User: What chemical problem does this site on the DUF1905 domain-containing protein from Nocardioides pose for a nanobody?

Target: MESAAAGGEPDGGGTWEFEAEPWPYETGSWVFVTLPEDVDEEVRLLSGPRRGFGSVRVEVSCGSSTWSTSVFPSADGFVLPLKAAVRRAELLEVGSPARFTLRLL

Starting nanobody: EVQLVESGGGLVQPGGSLRLSCTASGMIPRILLFGWYRQAPGNQRELAATIFLDIYSLYADSVKGRFTISRDKNTVYLQMNSLKPEDTAVYYCHLMTEPGDTDFADYWGQGTQVTVSS

The predicted pose of the binder on its target:
Amino acid sequence: MESAAAGGEPDGGGTWEFEAEPWPYETGSWVFVTLPEDVDEEVRLLSGPRRGFGSVRVEVSCGSSTWSTSVFPSADGFVLPLKAAVRRAELLEVGSPARFTLRLL
Amino acid sequence: EVQLVESGGGLVQPGGSLRLSCTASGMIPRILLFGWYRQAPGNQRELAATIFLDIYSLYADSVKGRFTISRDKNTVYLQMNSLKPEDTAVYYCHLMTEPGDTDFADYWGQGTQVTVSS
């Protein structure tokens, strides 16, 4: 059990696990997942004081891949782009849910 | 390599207008974000306005209704109306791309000074 009584204000980032379904922006173009509403709200809350508006830098894990990227605001919440190398390595396919771990950087 | 060329800054009175432009040239990978950040002396660089994937525009709350961002292929424009002294800053063109299988790349312009004073 760790106490906050150590006197400092810990400046920790948030970490979340979620399941999301990859979707294509356009045929043969960018592929994204949308952060679930609860994750989106917490990322928006925790990142606001650290950054201006717009994208948020994150570390993402999926299967055996870990990479740094950004999530970007959209009308439906933050979206996470999935680069081609990760999609190939983790067999991520449009329409097939996958599990992600996301940590604020 | 990507190069960003900015123009349009200058000195203007409160209530005036300026139009910034920025053209990206070179071998430009797929563009994700294209827009403008600004930095006043003593402050952190902050988003002013940017365009995501030709889908929508994002604005800082402080400029909404006064600034309009638009894009034509590899050129982004920032129309700045009803300028206030607090808009005084160096405005930096910003481009974010994904070059294939690599991580995102950020490119920044050299900055153009906008000064709003009587």
């Amino acid at each position: 059990m760790e106490s906050a009584a150590a006197g400092g204000e810990p400046d920790g980032g948030g970490t979340w696990e979620f399941e999301a379904e990859p979707w294509p922006y356009e045929t043969g173009s960018w592929v994204f997942v949308t952060l679930p509403e609860d994750v989106d709200e917490e990322v928006r809350l925790l990142s606001g004081p650290r950054r201006g508006f717009g994208s948020v830098r994150v570390e993402v894990s999926c299967g055996s891949s870990t990479w740094s990227t950004s999530v970007f605001p959209s009308a439906d919440g933050f979206v996470l782009p999935l680069k081609a190398a990760v999609r190939r390595a983790e067999l991520l396919e449009v329409g097939s849910p996958a599990r992600f771990t996301l940590r604020l950087l | 390599e990507v190069q960003l060329v900015e123009s349009g800054g200058g000195l203007v009175q409160p209530g005036g207008s300026l139009r910034l432009s920025c053209t990206a040239s070179g071998m430009i990978p797929r563009i994700l974000l294209f827009g403008w950040y600004r930095q006043a002396p003593g402050n952190q660089r902050e988003l002013a306005a940017t365009i995501f994937l030709d889908i929508y525009s994002l604005y800082a709350d402080s400029v909404k209704g006064r600034f309009t961002i638009s894009r034509d292929k590899n050129t982004v424009y920032l129309q700045m109306n009803s300028l206030k002294p607090e808009d005084t800053a160096v405005y930096y063109c910003h481009l974010m791309t994904e070059p294939g299988d690599t991580d995102f790349a950020d490119y920044w312009g050299q900055g153009t000074q906008v000064t709003v004073s009587s």

Reply: The binder has to cover aromatic side chains on the target's strands while accommodating polar groups in the neighboring loops. Every structure and binding outcome here is computed rather than measured. Numbering runs sequentially along each chain, without an antibody scheme. Swaps are in the binder, and each variant is compared with the baseline, the best design so far.

User: Would M96N in CDR3 be expected to raise or lower binding?

Reply: Neither, most likely, so the baseline stays. Methionine rests against target F72, which the shorter, polar asparagine only grazes. Elsewhere, binder R30 gains a hydrogen bond and binder Y56 loses one.

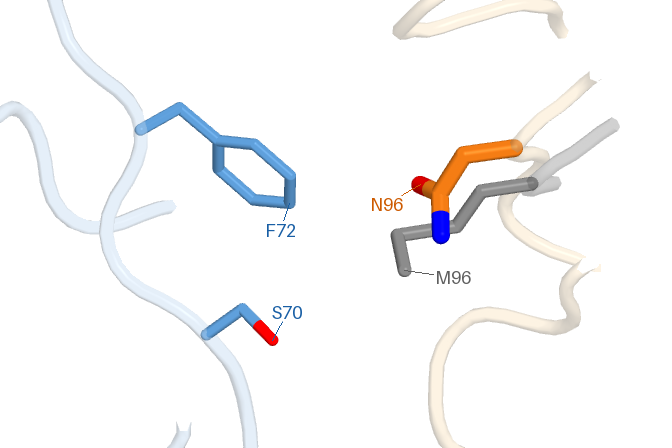
M96N near target S70 and F72, with the old side chain gray, the new one orange and target residues blue. Throughout, dashed lines are the polar contacts of just the one model drawn; a bond that most other predictions lack is treated as absent in the text.

User: Is L58K in CDR2 predicted to make it a weaker binder?

Reply: No, a stronger one is predicted, and it becomes the baseline. Leucine lies against target P73. Lysine instead meets target F53 and hydrogen-bonds to the backbone of target G52 and F53. Reaching that loop may be what helps.

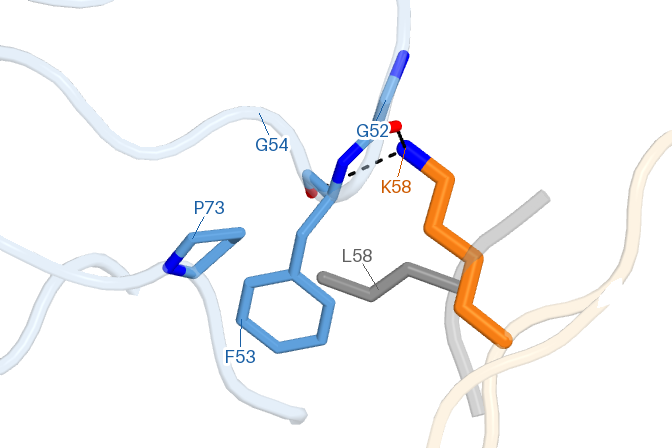
L58K with target G52, F53, G54 and P73.

User: Is F52Y in CDR2 bad news for predicted binding?

Reply: Yes, predicted binding suffers badly, and no reliable pose emerges. Phenylalanine nestles among target F32, F53, F72 and V79, a greasy setting that may leave no room or partner for tyrosine's hydroxyl.

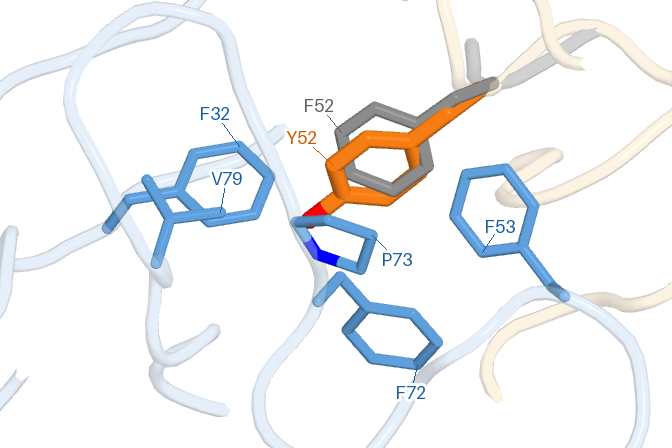
F52Y with target F32, F53, F72, P73 and V79.

User: Is L53P, next door, predicted to raise or lower binding?

Reply: Lower it sharply, most likely, with no convincing placement on the target. Leucine fits against target Y25, W30 and F32. Proline has less reach and constrains the backbone, which could spoil that fit.

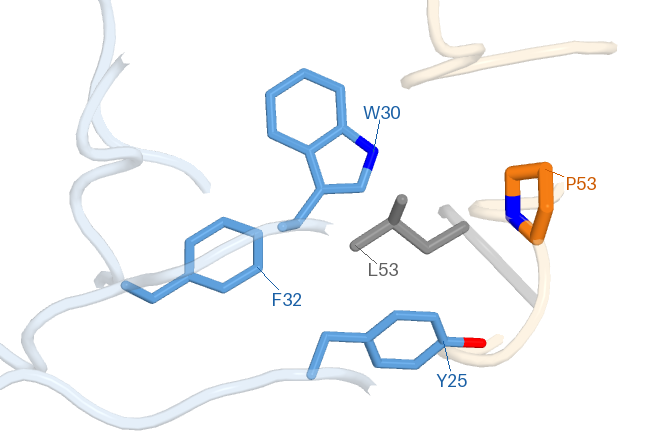
L53P laid onto the earlier design's pose, with target Y25, W30 and F32.

User: Does K58W weaken modelled binding?

Reply: No, predicted binding is about unchanged, and lysine stays. Tryptophan gives up the backbone hydrogen bonds but lies against target G52 and F53, so packing may substitute for polar contact with this loop.

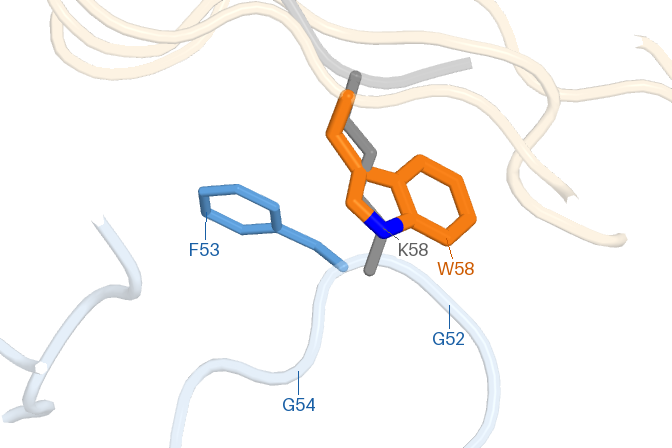
K58W with target G52, F53 and G54.

User: Is I31V in CDR1 bad news?

Reply: No, it is predicted to be neutral, and isoleucine stays. Both side chains only brush target W30, so removing a carbon probably costs little.

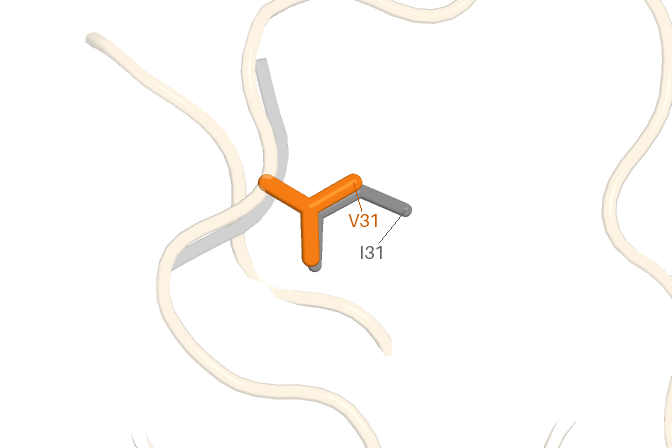
I31V, with no target residue close enough to draw.

User: Which way would I55L in CDR2 be expected to move binding?

Reply: Neither way, most likely, so it is not kept. Both isomers rest on target Y25, suggesting that this contact tolerates either branching pattern.

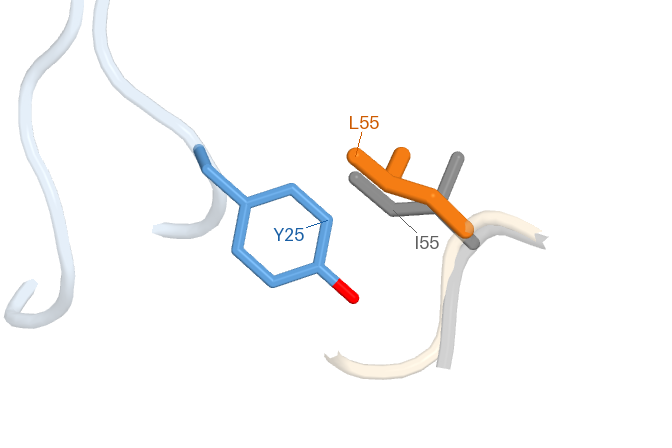
I55L with target Y25.

User: Is T102G in CDR3 expected to make a weaker binder?

Reply: No, a much stronger one is predicted, and it joins L58K in the baseline. Threonine has no steady target contact, and glycine merely skims target K83.

The larger changes are elsewhere. Binder D101 settles against target K83, binder Q44 hydrogen-bonds to target R51, and binder D54 forms a backbone hydrogen bond with target Y25. Binder D103 loses its salt bridge to target R57. Glycine's backbone freedom may let the loop seat better.

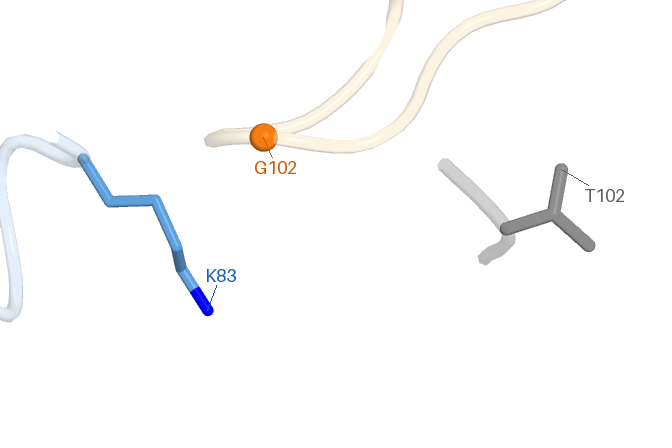
T102G near target K83, with the old binder laid onto the new pose.

User: Is L53I bad news for computed binding?

Reply: Yes, predicted binding falls steeply. Isoleucine keeps target W30 and F32 but loses Y25, while binder D101 lets go of target K83 and A84. Branching closer to the backbone seems to fit poorly here.

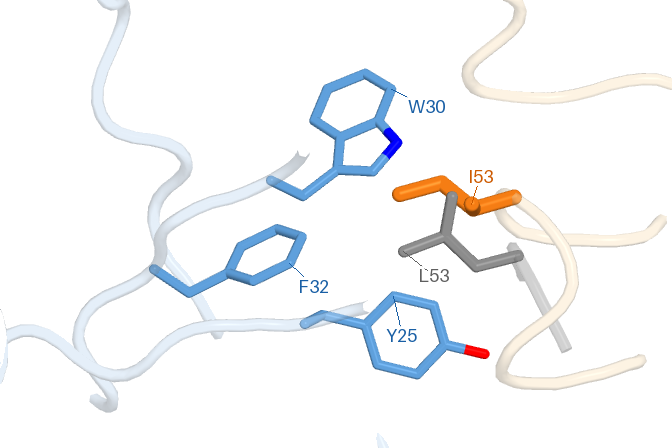
L53I with target Y25, W30 and F32.

User: Would E98M in CDR3 be expected to raise or lower binding?

Reply: Lower it, most likely. Both side chains lie against target W30, so a greasier one brings no evident benefit. Several contacts shift elsewhere, but none clearly explains the drop.

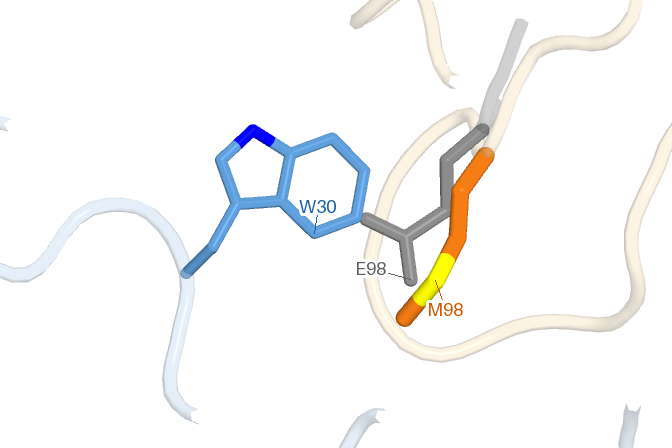
E98M with target W30.

User: Is L53W predicted to weaken the binder?

Reply: Yes, greatly, according to the prediction, which finds no dependable pose. The double ring is probably too bulky for leucine's place among target Y25, W30 and F32.

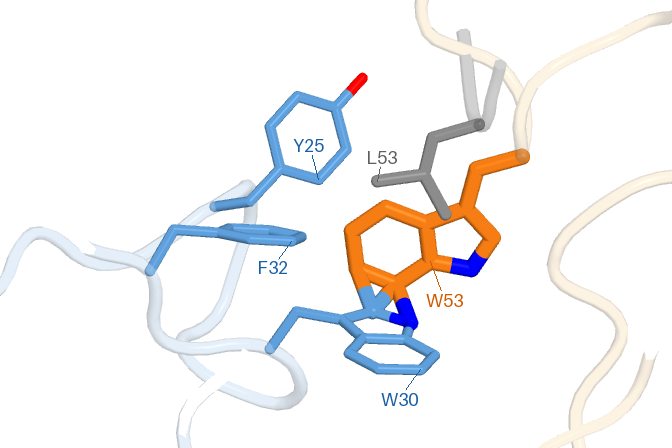
L53W with target Y25, W30 and F32.

User: Is R30Y in CDR1 bad news?

Reply: Yes, predicted binding suffers heavily. Arginine lies against target W30 and hydrogen-bonds to the backbone of target S29. Tyrosine touches both but loses that bond, and the hydrogen bonds from binder Q44 and D54 also go. A long, flexible donor may suit this edge better than a ring.

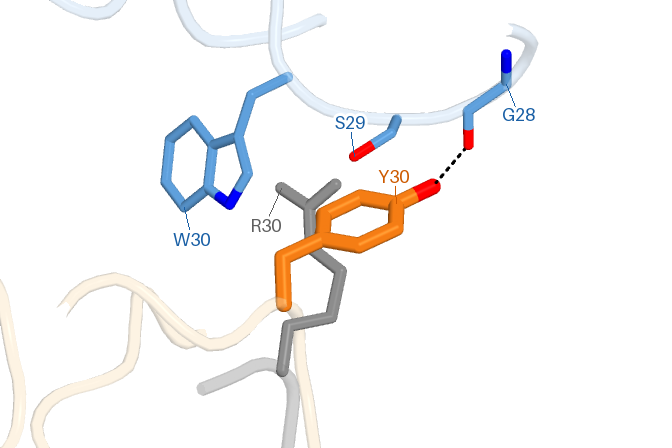
R30Y with target G28, S29 and W30.

User: On the present baseline, is I31V predicted to raise or lower binding?

Reply: Neither, most likely, and it is again left out. Either residue makes only glancing contact with target W30.

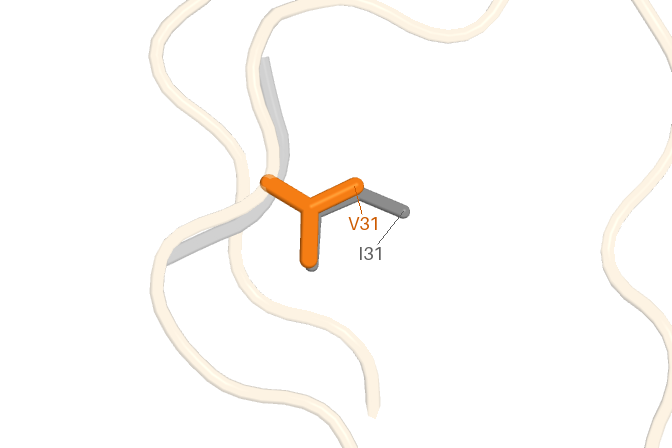
I31V on this baseline, with no target residue near enough to show.

User: Is L32I in CDR1 expected to make a weaker binder?

Reply: No, a stronger one is predicted, and it enters the baseline. Both isomers contact target W30 and F72, but other residues rearrange. Binder L33 moves from target F53 to F72, and binder K58 meets target P73. Binder Y37 trades contact with target G52 for a hydrogen bond to the backbone of target G54, while binder Q44 loses its bond to target R51. The new branching may adjust how the whole binder sits.

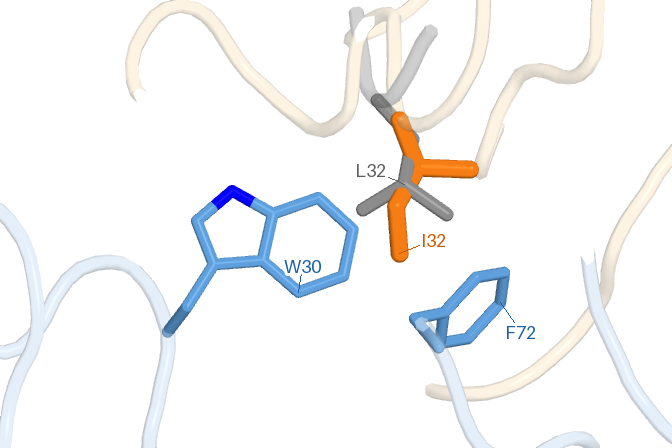
L32I with target W30 and F72.

User: Is F52L bad news for modelled binding?

Reply: Yes, a large loss is predicted, with no trustworthy pose. Leucine is still hydrophobic but probably cannot fill the ring's space among target F32, F72 and V79. Together with F52Y, this suggests a need for both phenylalanine's shape and its nonpolar tip.

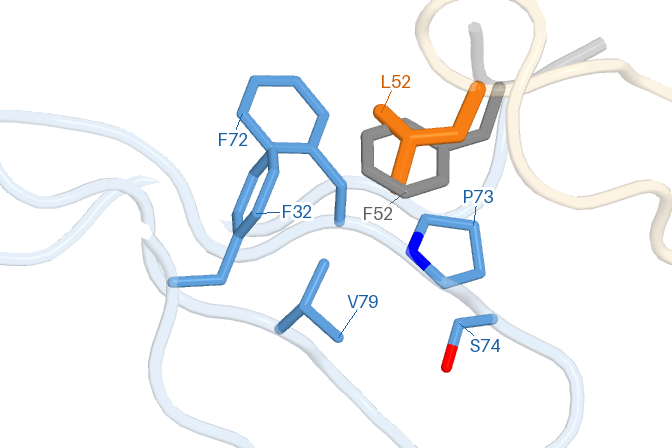
F52L with target F32, F72, P73, S74 and V79.

User: Would L53F be expected to raise or lower binding?

Reply: Lower it a great deal, most likely. Phenylalanine touches target Y25, W30 and F32 just as leucine does, so the contacts alone do not explain it. Alongside proline, isoleucine and tryptophan, it suggests that leucine's exact shape matters.

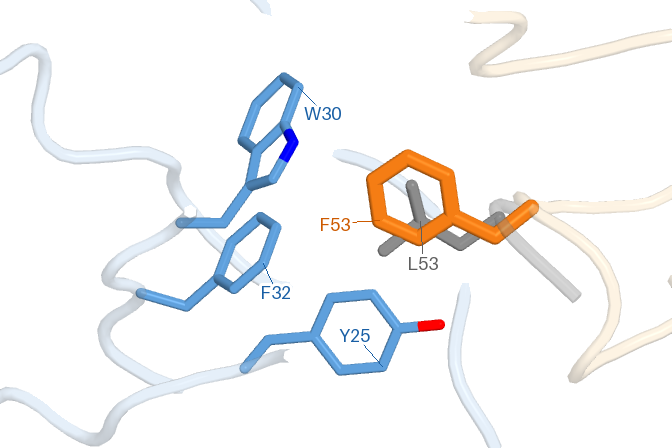
L53F with target Y25, W30 and F32.

User: Does D101F in CDR3 weaken computed binding?

Reply: Yes, predicted binding is far weaker. Aspartate sits against target K83 and A84 and hydrogen-bonds to the backbone of target A84 and A85, at the start of a helix. Carboxylates suit the exposed backbone NH groups at such sites. Phenylalanine cannot replace those bonds and only grazes target K83.

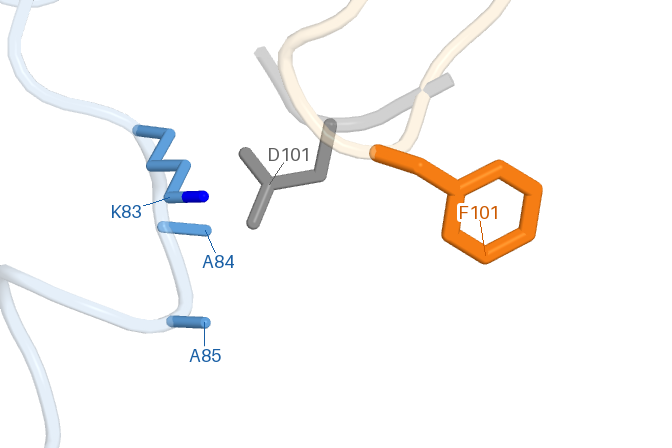
D101F with target K83, A84 and A85.

User: Is D54M in CDR2 bad news?

Reply: No, it is predicted to be neutral, and aspartate stays. Both residues have only marginal contact with target Y25, so the side chain probably contributes little.

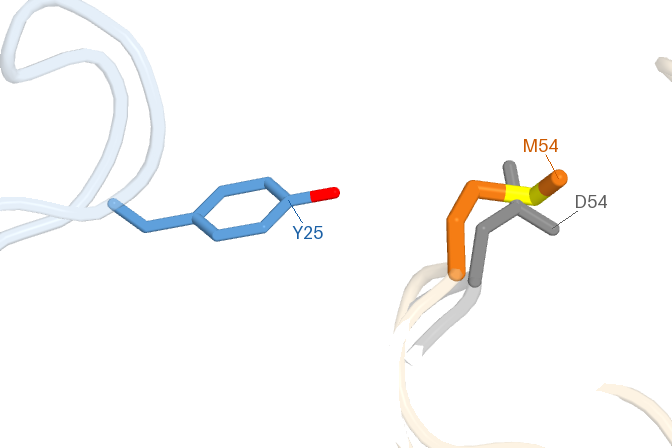
D54M with target Y25.

User: Is M96N predicted to raise or lower binding on the current baseline?

Reply: Lower it, most likely, so methionine stays. Asparagine again nearly loses contact with target F72. The same swap is neutral in the starting design, so its cost seems to depend on the surrounding interface, though the contacts do not show why.

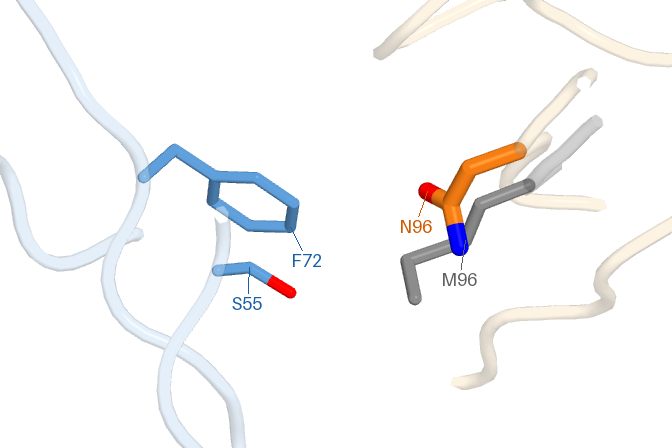
M96N with target S55 and F72.

User: Which design is best overall?

Reply: The one carrying L58K, T102G and L32I. It is predicted to bind far better than the start, with a confidently modelled interface.

Final nanobody: EVQLVESGGGLVQPGGSLRLSCTASGMIPRIILFGWYRQAPGNQRELAATIFLDIYSKYADSVKGRFTISRDKNTVYLQMNSLKPEDTAVYYCHLMTEPGDGDFADYWGQGTQVTVSS

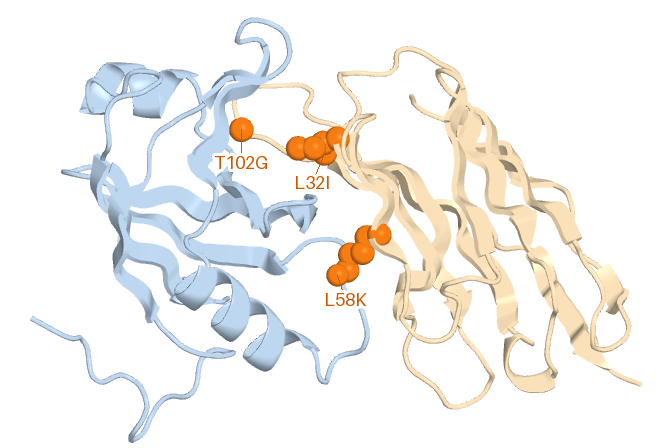
The final complex, with the target pale blue, the binder pale orange and side chains that differ from the start as orange spheres.

User: What does this target want from a binder?

Reply: The predictions favor a closely fitted hydrophobic core: binder F52 against target F32, F72 and V79, and binder L53 against target Y25, W30 and F32. Binder I32, L33, M96 and F104 add cover over target F72.

Around that core, they favor hydrogen bonds to the target's backbone, from binder R30 to target S29 and from binder D101 to target A84 and A85. They also prefer glycine at binder position 102 and glutamate over methionine at 98. Lysine beats leucine at binder position 58, although it ends up against target P73 without its earlier hydrogen bonds. Binder positions 31, 54 and 55 tolerate the swaps tried.

The predictions argue against reshaping binder F52 or L53, even conservatively, shortening binder M96 to a polar residue, or replacing binder R30 or D101 with aromatic rings.